How does a small protein hold on to a surface where leucines and prolines lie among exposed backbone groups and acidic side chains? It has to cover the greasy parts while offering partners to the polar groups that it takes away from water. That is the problem at this site on an opioid growth factor receptor (OGFr) conserved domain-containing protein from the Parcubacteria group.

Here is the target sequence: MDDLKKPLIPFYLGLGPDNRGRMIDDILSWNSERLENVHDYIQWLFPLQDKSASNSSAPLLTKEEIDEFRNNPLLRAKILESFNKLMEFYGFVCRKEKDILVMARSNKFTEQSRNWLTKHNHNFLRITRILKCLMLLGLEEYARIFMTSLEKVYNDYQQIIGEETISYWRKAL

And here is our starting minibinder, 68 residues long: MKTKREKLKARYRKEHRKLLKKYRKKAREESGGDIPYYSKELLKEFQKQAIQLNNDYLAALKQLDKEQ

Co-folded model of the target and the binder:
């Protein structure tokens, strides 16, 4: 079995590029405009086991890779860095106080939400992916606190988000 | 005007970048090309050293917090 051709773990460790030649830390340094305008990075930051309809060349997690993400503190820390970057992009802040995870809308929520909180926005699918990935990779408490924040946003913006979207987010847990 | 905490973080980041460069070079040499491919042994070696570096950094932060 040839493990030399599995790029996801080296990418996540900062050792190798994604399929476009991009290093993870370069992607994580992008501003909000670039995070919104580039569409093919999200499957590398939040990989799943199932093929993406929008990016069929994205890497798929193997069972062995899932175990590595769940048990490796470097990979866990890097996934959380990716998560926090996307939370900032969506207008949230997440922190842990005395082992209690807290998430809230940041002071930039109104500004940042213009990127994603519009009818039929493609970020609704990215959010589903983030939730699924967190559950898959052993970061369930982060998925749950993010979902709690999404429920609060839904209460304020039901007409924009819609019942179908919130149903998909809930099912990702 | 960097604080002691900021200096520790900068030192850690610098050492981490050096470690990345070292293992990227090793991987290119072993694969014979420009794209680094990583054997299981090479990844394990990198991860062991990266974890030790991170643990040393966290220990230094903990010691600094005790001094305040």
């Amino acid at each position: 079995m040839d493990d030399l051709k599995k790029p996801l773990i080296p990418f996540y460790l900062g050792l190798g590029p994604d399929n476009r030649g991009r290093m993870i830390d370069d992607i994580l340094s992008w501003n909000s405009e670039r995070l919104e305008n580039v569409h093919d990075y999200i499957q590398w930051l939040f990989p799943l086991q199932d093929k993406s309809a929008s990016n069929s060349s994205a890497p798929l997690l193997t069972k062995e890779e899932i175990d590595e993400f769940r048990n490796n503190p470097l990979l866990r820390a890097k996934i959380l860095e990716s998560f926090n970057k996307l939370m900032e992009f969506y207008g949230f802040v997440c922190r842990k106080e005395k082992d209690i995870l807290v998430m809230a809308r940041s002071n930039k929520f109104t500004e940042q939400s213009r990127n994603w909180l519009t009818k039929h926005n493609h970020n609704f699918l990215r959010i589903t992916r983030i939730l699924k990935c967190l559950m898959l990779l052993g970061l369930e408490e982060y998925a749950r606190i993010f979902m709690t924040s999404l429920e609060k946003v839904y209460n304020d913006y039901q007409q924009i988000i819609g019942e179908e979207t919130i149903s998909y987010w809930r099912k990702a847990l | 005007m960097k604080t002691k905490r900021e200096k520790l973080k900068a030192r850690y980041r610098k050492e981490h970048r050096k470690l990345l460069k070292k293992y990227r070079k090793k991987a290119r040499e072993e694969s014979g090309g420009d794209i680094p491919y990583y054997s299981k042994e090479l990844l394990k070696e990198f991860q062991k050293q990266a974890i030790q570096l991170n643990n040393d950094y966290l220990a230094a932060l903990k010691q600094l917090d005790k001094e305040q």

All the structures are computed, so every effect on binding is a prediction rather than a measurement.

The binder meets the site with two helices and the loop between them. From the first helix, Leu20 and Arg24 reach the target's Gly14 and Leu15. In the loop, Tyr37 lies against target Leu4, and Tyr38 against Pro10 and Leu15. The second helix runs from a salt bridge between Lys40 and target Asp3 to Ile51, which rests on target Pro73 and Leu74. Substitutions always refer to the binder, and each variant is built on the running best and compared with it.

We begin with K7Q, Q47N and L58N, and predicted affinity increases. Only position 47, in the second helix, touches the target. Its glutamine lies against target Leu13 and Leu74 and hydrogen-bonds to Asn72, whereas the shorter asparagine leaves the leucines and bonds to both Glu68 and Asn72. That plausibly suits an amide better, though this variant cannot separate the three substitutions. All are carried forward.

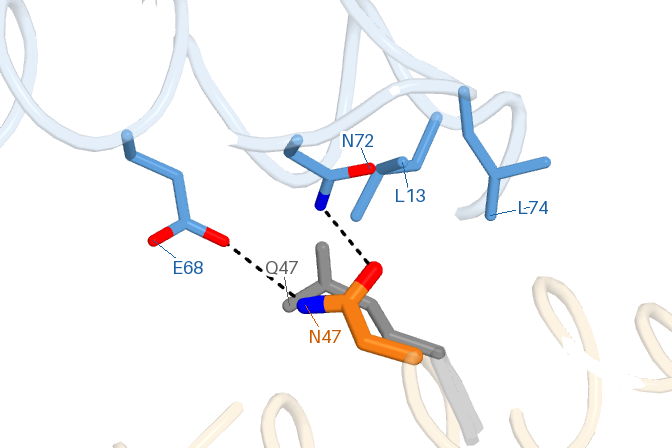
Q47N beside target Leu13, Glu68, Asn72 and Leu74, with the old side chain gray, the new one orange and target residues blue. Only one of the repeated predictions is pictured each time, with dashes for its possible hydrogen bonds; the text goes by what most predictions agree on, which may be fewer bonds.

Next comes Y37R, in the loop, which is expected to help. Tyrosine rests on target Leu4, while arginine only grazes it. Nearby, however, the binder's Tyr38 gains a backbone-to-backbone hydrogen bond with target Lys5, and its Leu43 settles against that same lysine. The benefit may come from how the loop sits, or from positive charge near the target's acidic amino-terminal stretch. Arg37 joins the running best.

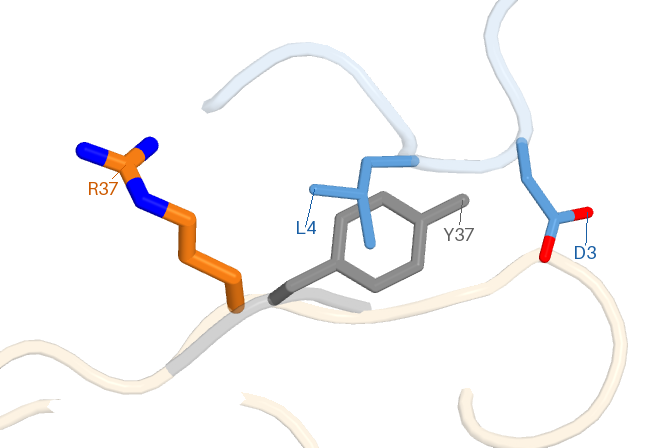
Y37R with target Asp3 and Leu4.

With Y12G, F46Y and A50E, predicted affinity decreases sharply. No reliable complex emerges, so we have only the old contacts to reason from. Phe46 covers target Leu13 and Leu15, while Tyr12 and Ala50 brush target Leu74. A hydroxyl and a carboxylate may be costly beside those leucines, and glycine could loosen the first helix.

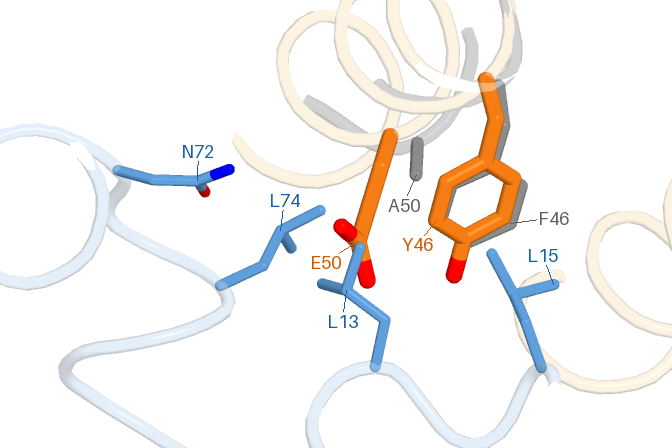
F46Y and A50E laid onto the earlier design's pose, near target Leu13, Leu15, Asn72 and Leu74.

K40E, early in the second helix, is expected to hurt. Lysine here leans on target Lys5; glutamate finds no lasting partner, and the binder's Tyr38 and Leu43 lose their hold on Lys5 too. With target Asp3 and Glu64 nearby, charge repulsion is a reasonable explanation. We keep the lysine.

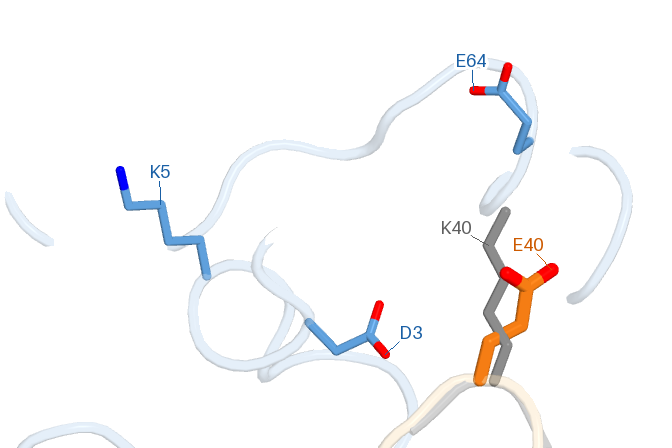
K40E among target Asp3, Lys5 and Glu64.

Now N47Q restores the starting residue, and the predicted loss of affinity is large. Asparagine's hydrogen bond to target Asn72 gives way to one from glutamine to target Glu68, plus packing against Leu13 and Leu74. The binder's Ala50 also closes on Leu74, but its Ile35 leaves target Pro17, and its Tyr38 and Leu43 leave target Lys5. Accommodating one extra methylene seems to disturb distant contacts. This isolated change supports a role for Asn47 in our first variant.

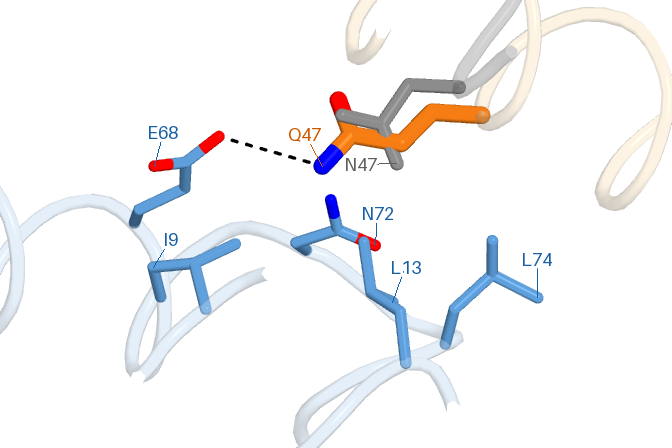
N47Q with target Ile9, Leu13, Glu68, Asn72 and Leu74.

Combining R24S, I35V and L43N is expected to hurt badly, and leaves the binder without a dependable placement. In the running best, Arg24 hydrogen-bonds to the backbone of target Gly14 and lies along Leu15. Ile35 meets target Pro17, and Leu43 meets target Lys5 and Pro10. Serine and valine probably fall short of those partners, while asparagine puts a polar group against a proline ring. Any of these could contribute.

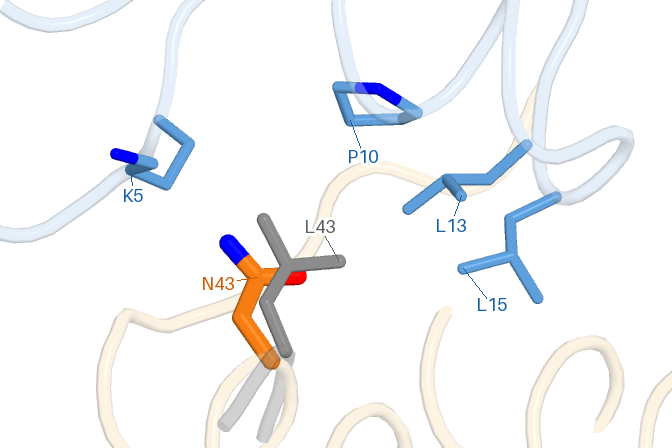
L43N superimposed on the earlier design's pose, with target Lys5, Pro10, Leu13 and Leu15.

For L20F, Y38W and N54K, predicted affinity again falls steeply, and the new contacts cannot be trusted. Beforehand, Leu20 fits against target Gly14 and Leu15, and Asn54 against target Leu74. Tyr38 covers target Pro10 and Leu15 and hydrogen-bonds to the backbones of Lys5 and Leu15. Larger rings may crowd this region, and tryptophan lacks tyrosine's hydroxyl. The running best stands.

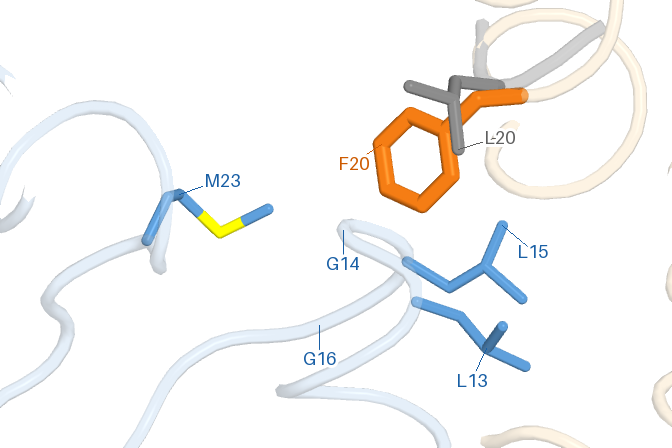
L20F laid onto the earlier design's pose, near target Leu13 through Gly16 and Met23.

The next variant carries A27G, Q52P and N54Y, and predicted affinity increases. In the second helix, Asn54 reaches only target Leu74, while tyrosine spreads across Pro73, Leu74 and Ala77. The binder's Pro36 picks up target Pro17, although Tyr38 and Leu43 release target Lys5. A ring on that nonpolar patch is an appealing explanation, but glycine and proline, neither touching the target, could also reshape their helices. All three substitutions enter the running best.

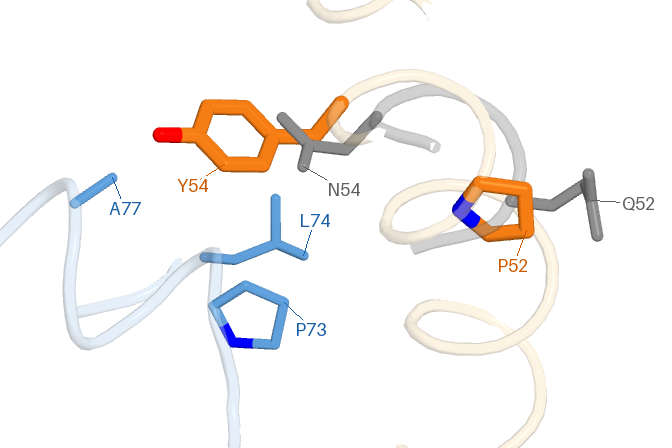
N54Y and Q52P with target Pro73, Leu74 and Ala77.

K2L, H16Q and E41K leave predicted affinity about level. Positions 2 and 41 have no lasting target partner before or after. Glutamine gives up His16's glancing touch on target Leu74, and Pro36 slips off target Pro17, apparently at little cost. These substitutions are not retained.

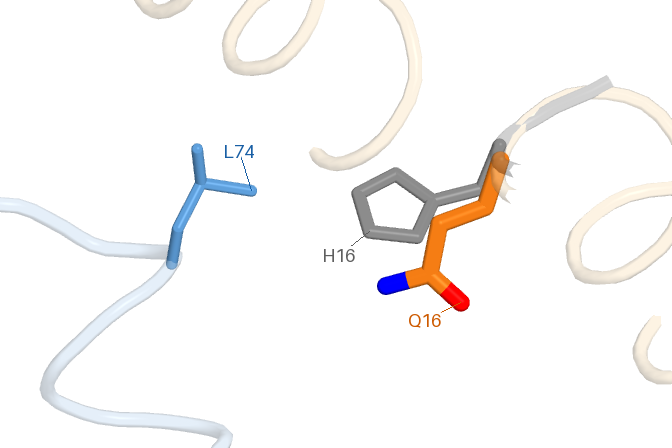
H16Q near target Leu74.

K22E makes essentially no difference to predicted binding. Neither side chain at this first-helix position engages the target, which may explain why a charge reversal is tolerated here but costly at position 40. Lys22 stays.

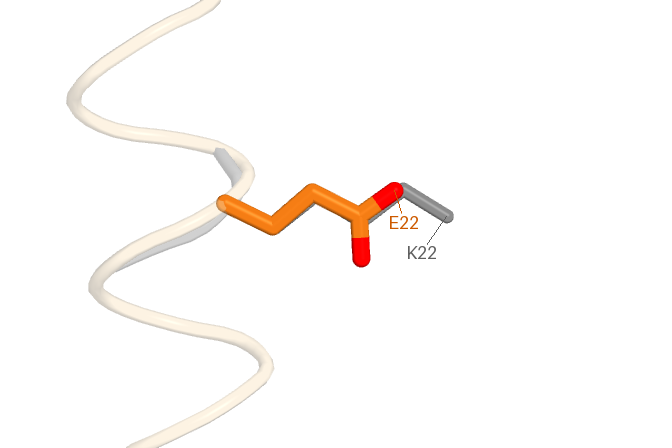
K22E, with no target residue close enough to draw.

With E29K, E30Q and K44D, the expected effect is also neutral. These helical positions make no persistent contact in either form. The binder's Pro36 again leaves target Pro17, suggesting that this contact is dispensable, and the running best is unchanged.

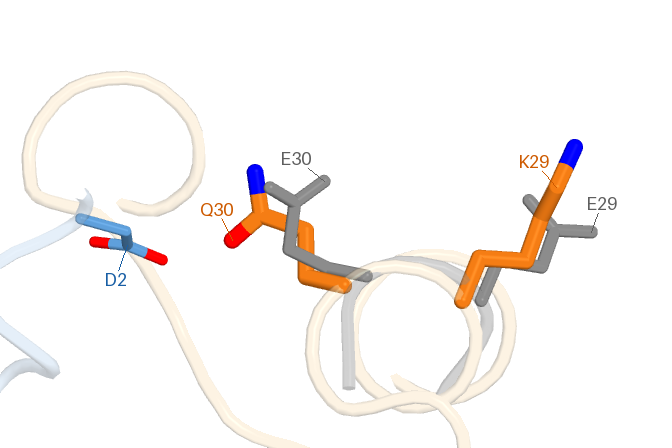
E30Q and E29K with target Asp2.

Take Y23E, R24F and I51L together, and predicted affinity decreases. Phenylalanine cannot supply Arg24's hydrogen bond to the target's Gly14 backbone, and it only skims Leu15. Glu23 now lies against that leucine, which Tyr23 merely brushes, while Leu51 keeps isoleucine's target partners, Pro73 and Leu74. The lost bond and a charge beside leucine are the likelier causes, though neither is tested alone.

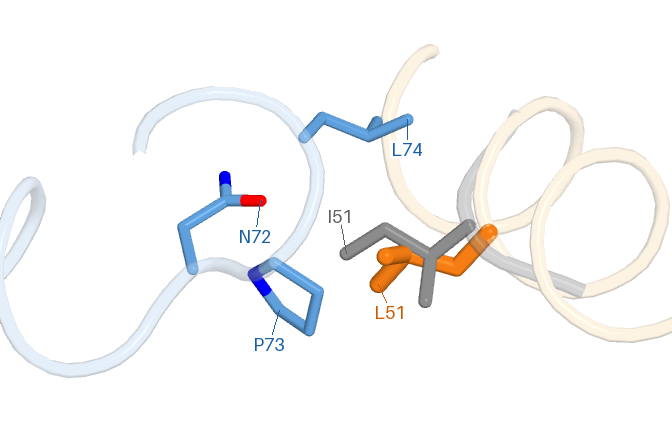
I51L beside target Asn72, Pro73 and Leu74.

R37Y, N47Q and I51Q are together expected to hurt. Tyr37 touches target Asp3 as well as Leu4, and Gln47 keeps the bond to target Asn72 while adding Leu13 and Leu74. Elsewhere, Arg24 gains target Met23 and Ala50 gains target Leu74. Gln51, however, holds target Pro73 but loses Leu74. The added contacts apparently fail to make up for undoing two earlier substitutions and making a hydrophobic position polar.

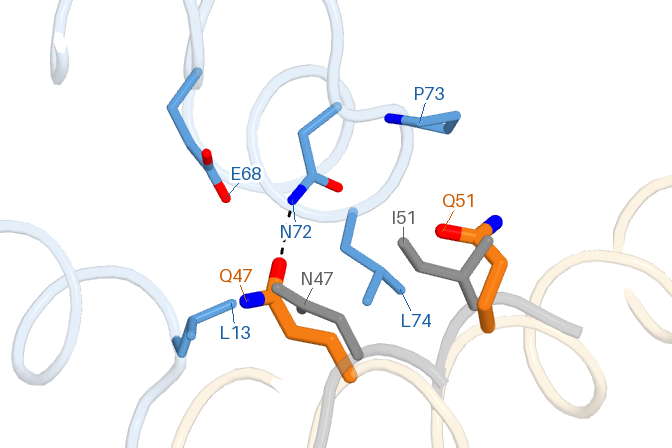
N47Q and I51Q with target Leu13, Glu68, Asn72, Pro73 and Leu74.

Y12F, R24I and A50P bring a large decrease in predicted affinity. Ile24 still meets target Leu15 but cannot bond to Gly14. Pro50 presses on target Leu74, which alanine only grazes, and position 12 loses its faint contact there. The whole binder shifts, taking Pro36, Leu43 and Ile51 off target Pro17, Pro10 and Pro73, respectively. The missing hydrogen bond, a proline distorting the helix's binding face, or both could be responsible.

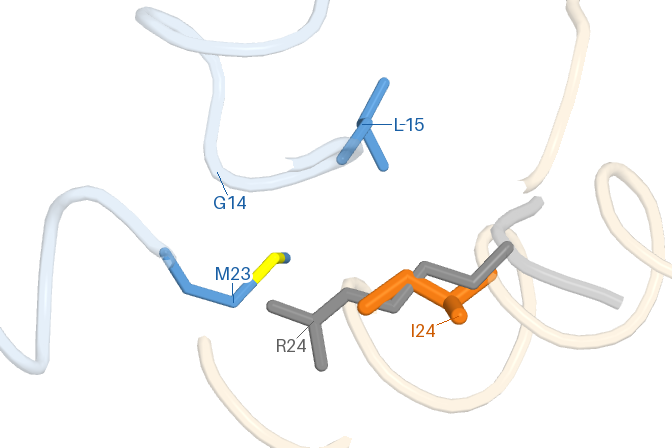
R24I near target Gly14, Leu15 and Met23.

After D56A, predicted affinity holds steady. Neither aspartate nor alanine engages the target from this spot on the second helix, so there is presumably little to gain or lose. We stay with Asp56.

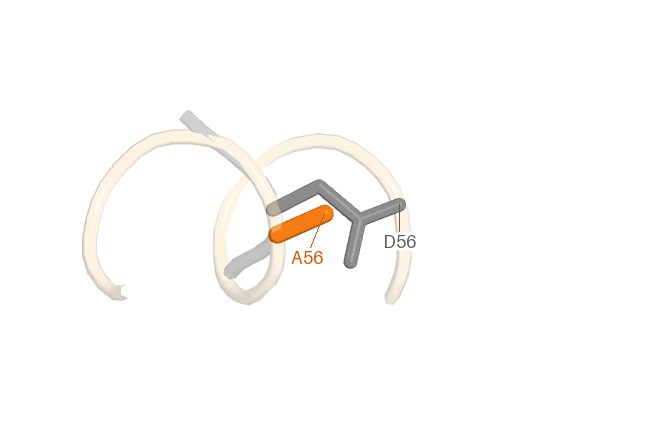
D56A, with no target residue near enough to show.

L20F, this time alone, lowers predicted affinity. Phenylalanine contacts target Gly14 and Leu15 just as leucine does, but the binder's Arg24, one helical turn away, loses its hydrogen bond to Gly14. We can infer that the bulkier ring interferes with its neighbor, so a substitution can keep its own contacts and still carry a cost.

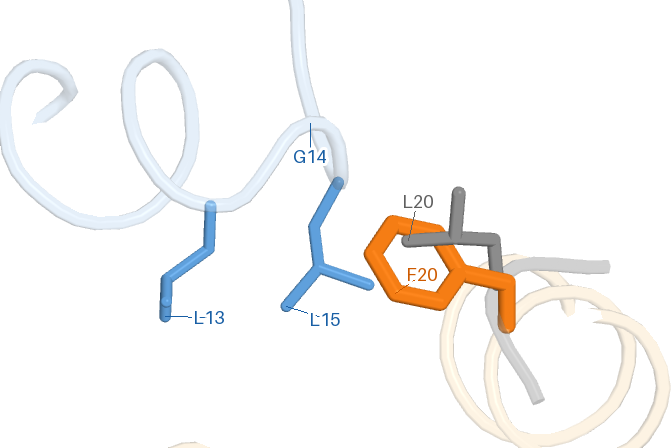
L20F against target Leu13, Gly14 and Leu15.

Y54G leaves predicted affinity roughly unchanged. The ring's contacts with target Pro73, Leu74 and Ala77 disappear, and Pro36 leaves target Pro17. Meanwhile, target Lys5 regains its backbone bond with the binder's Tyr38 and its packing with Lys40 and Leu43. One end of the interface may compensate for the other, which cautions us against crediting the earlier gain to tyrosine alone. Tyr54 is kept.

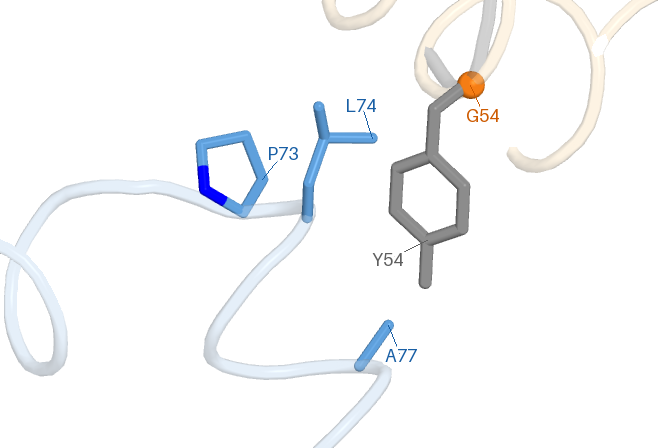
Y54G with target Pro73, Leu74 and Ala77.

With R24Y, P36L and L43A, predicted affinity decreases greatly. Tyr24 lies against target Leu15 and Met23 but lacks arginine's hydrogen bond to the Gly14 backbone. In the loop, Pro36 rests on target Pro17, whereas leucine only skims Leu4, Pro17, Asp18 and Asn19. Ala43 gives up leucine's contact with target Pro10 and just brushes Leu13 and Leu15. The binder also moves on the site: its Leu20 and Tyr38 come away from target Leu15, and Tyr38 loses its hydrogen bond to that residue's backbone. This loosening around Leu15 probably contributes to the loss, though we cannot assign it to any one substitution. None of the three is retained.

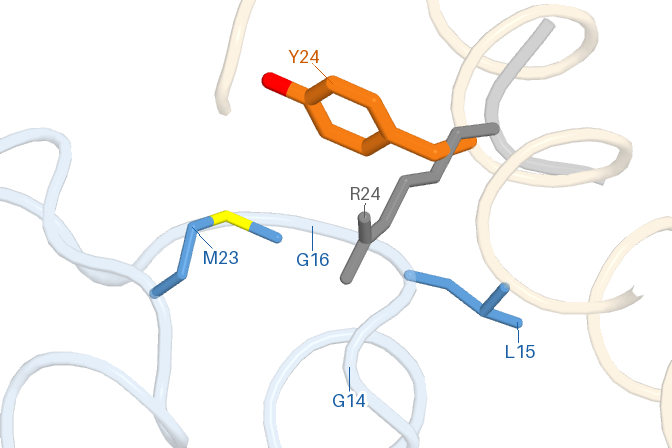
R24Y near target Gly14, Leu15, Gly16 and Met23.

The best design overall therefore carries K7Q, A27G, Y37R, Q47N, Q52P, N54Y and L58N. Its interface is confidently modelled, and it is predicted to bind far better than the starting design.

Here is its sequence: MKTKREQLKARYRKEHRKLLKKYRKKGREESGGDIPRYSKELLKEFNKQAIPLYNDYNAALKQLDKEQ

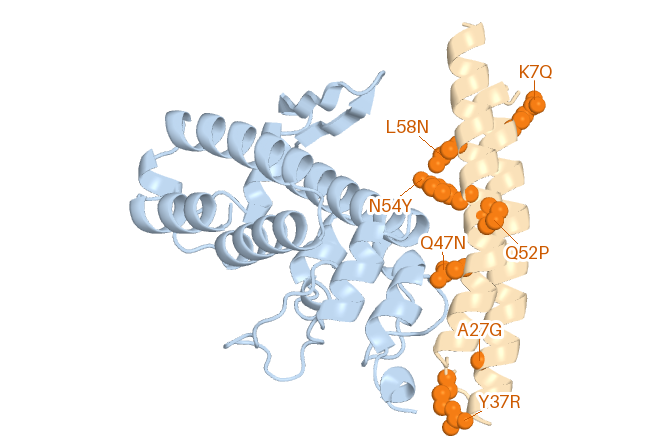
The whole final complex, with the target pale blue, the binder pale orange and side chains that differ from the start as orange spheres.

So what does this target want? The predictions favor a closely fitted hydrophobic face: Leu20, Tyr38 and Phe46 around the target's Leu15, Leu43 on its Pro10, and Ile51 on its Pro73 and Leu74. They favor hydrogen bonds to the target's backbone, from Arg24 to Gly14 and from Tyr38 to Leu15, although both binder residues are only ever changed alongside others.

The clearest predicted preferences come from single substitutions. Position 47 favors asparagine, a short amide that reaches target Asn72, and position 20 favors leucine over phenylalanine. Positive side chains are favored at 37 and 40, where the final model places Arg37 on target Leu4, and Lys40 against target Asp3 with a salt bridge to Glu64. A ring at 54 fits but appears optional.

The predictions argue against an acid at 40, a longer amide at 47 and extra bulk at 20. More tentatively, they discourage replacing Arg24, making the hydrophobic face polar, or putting a charge or a proline at 50.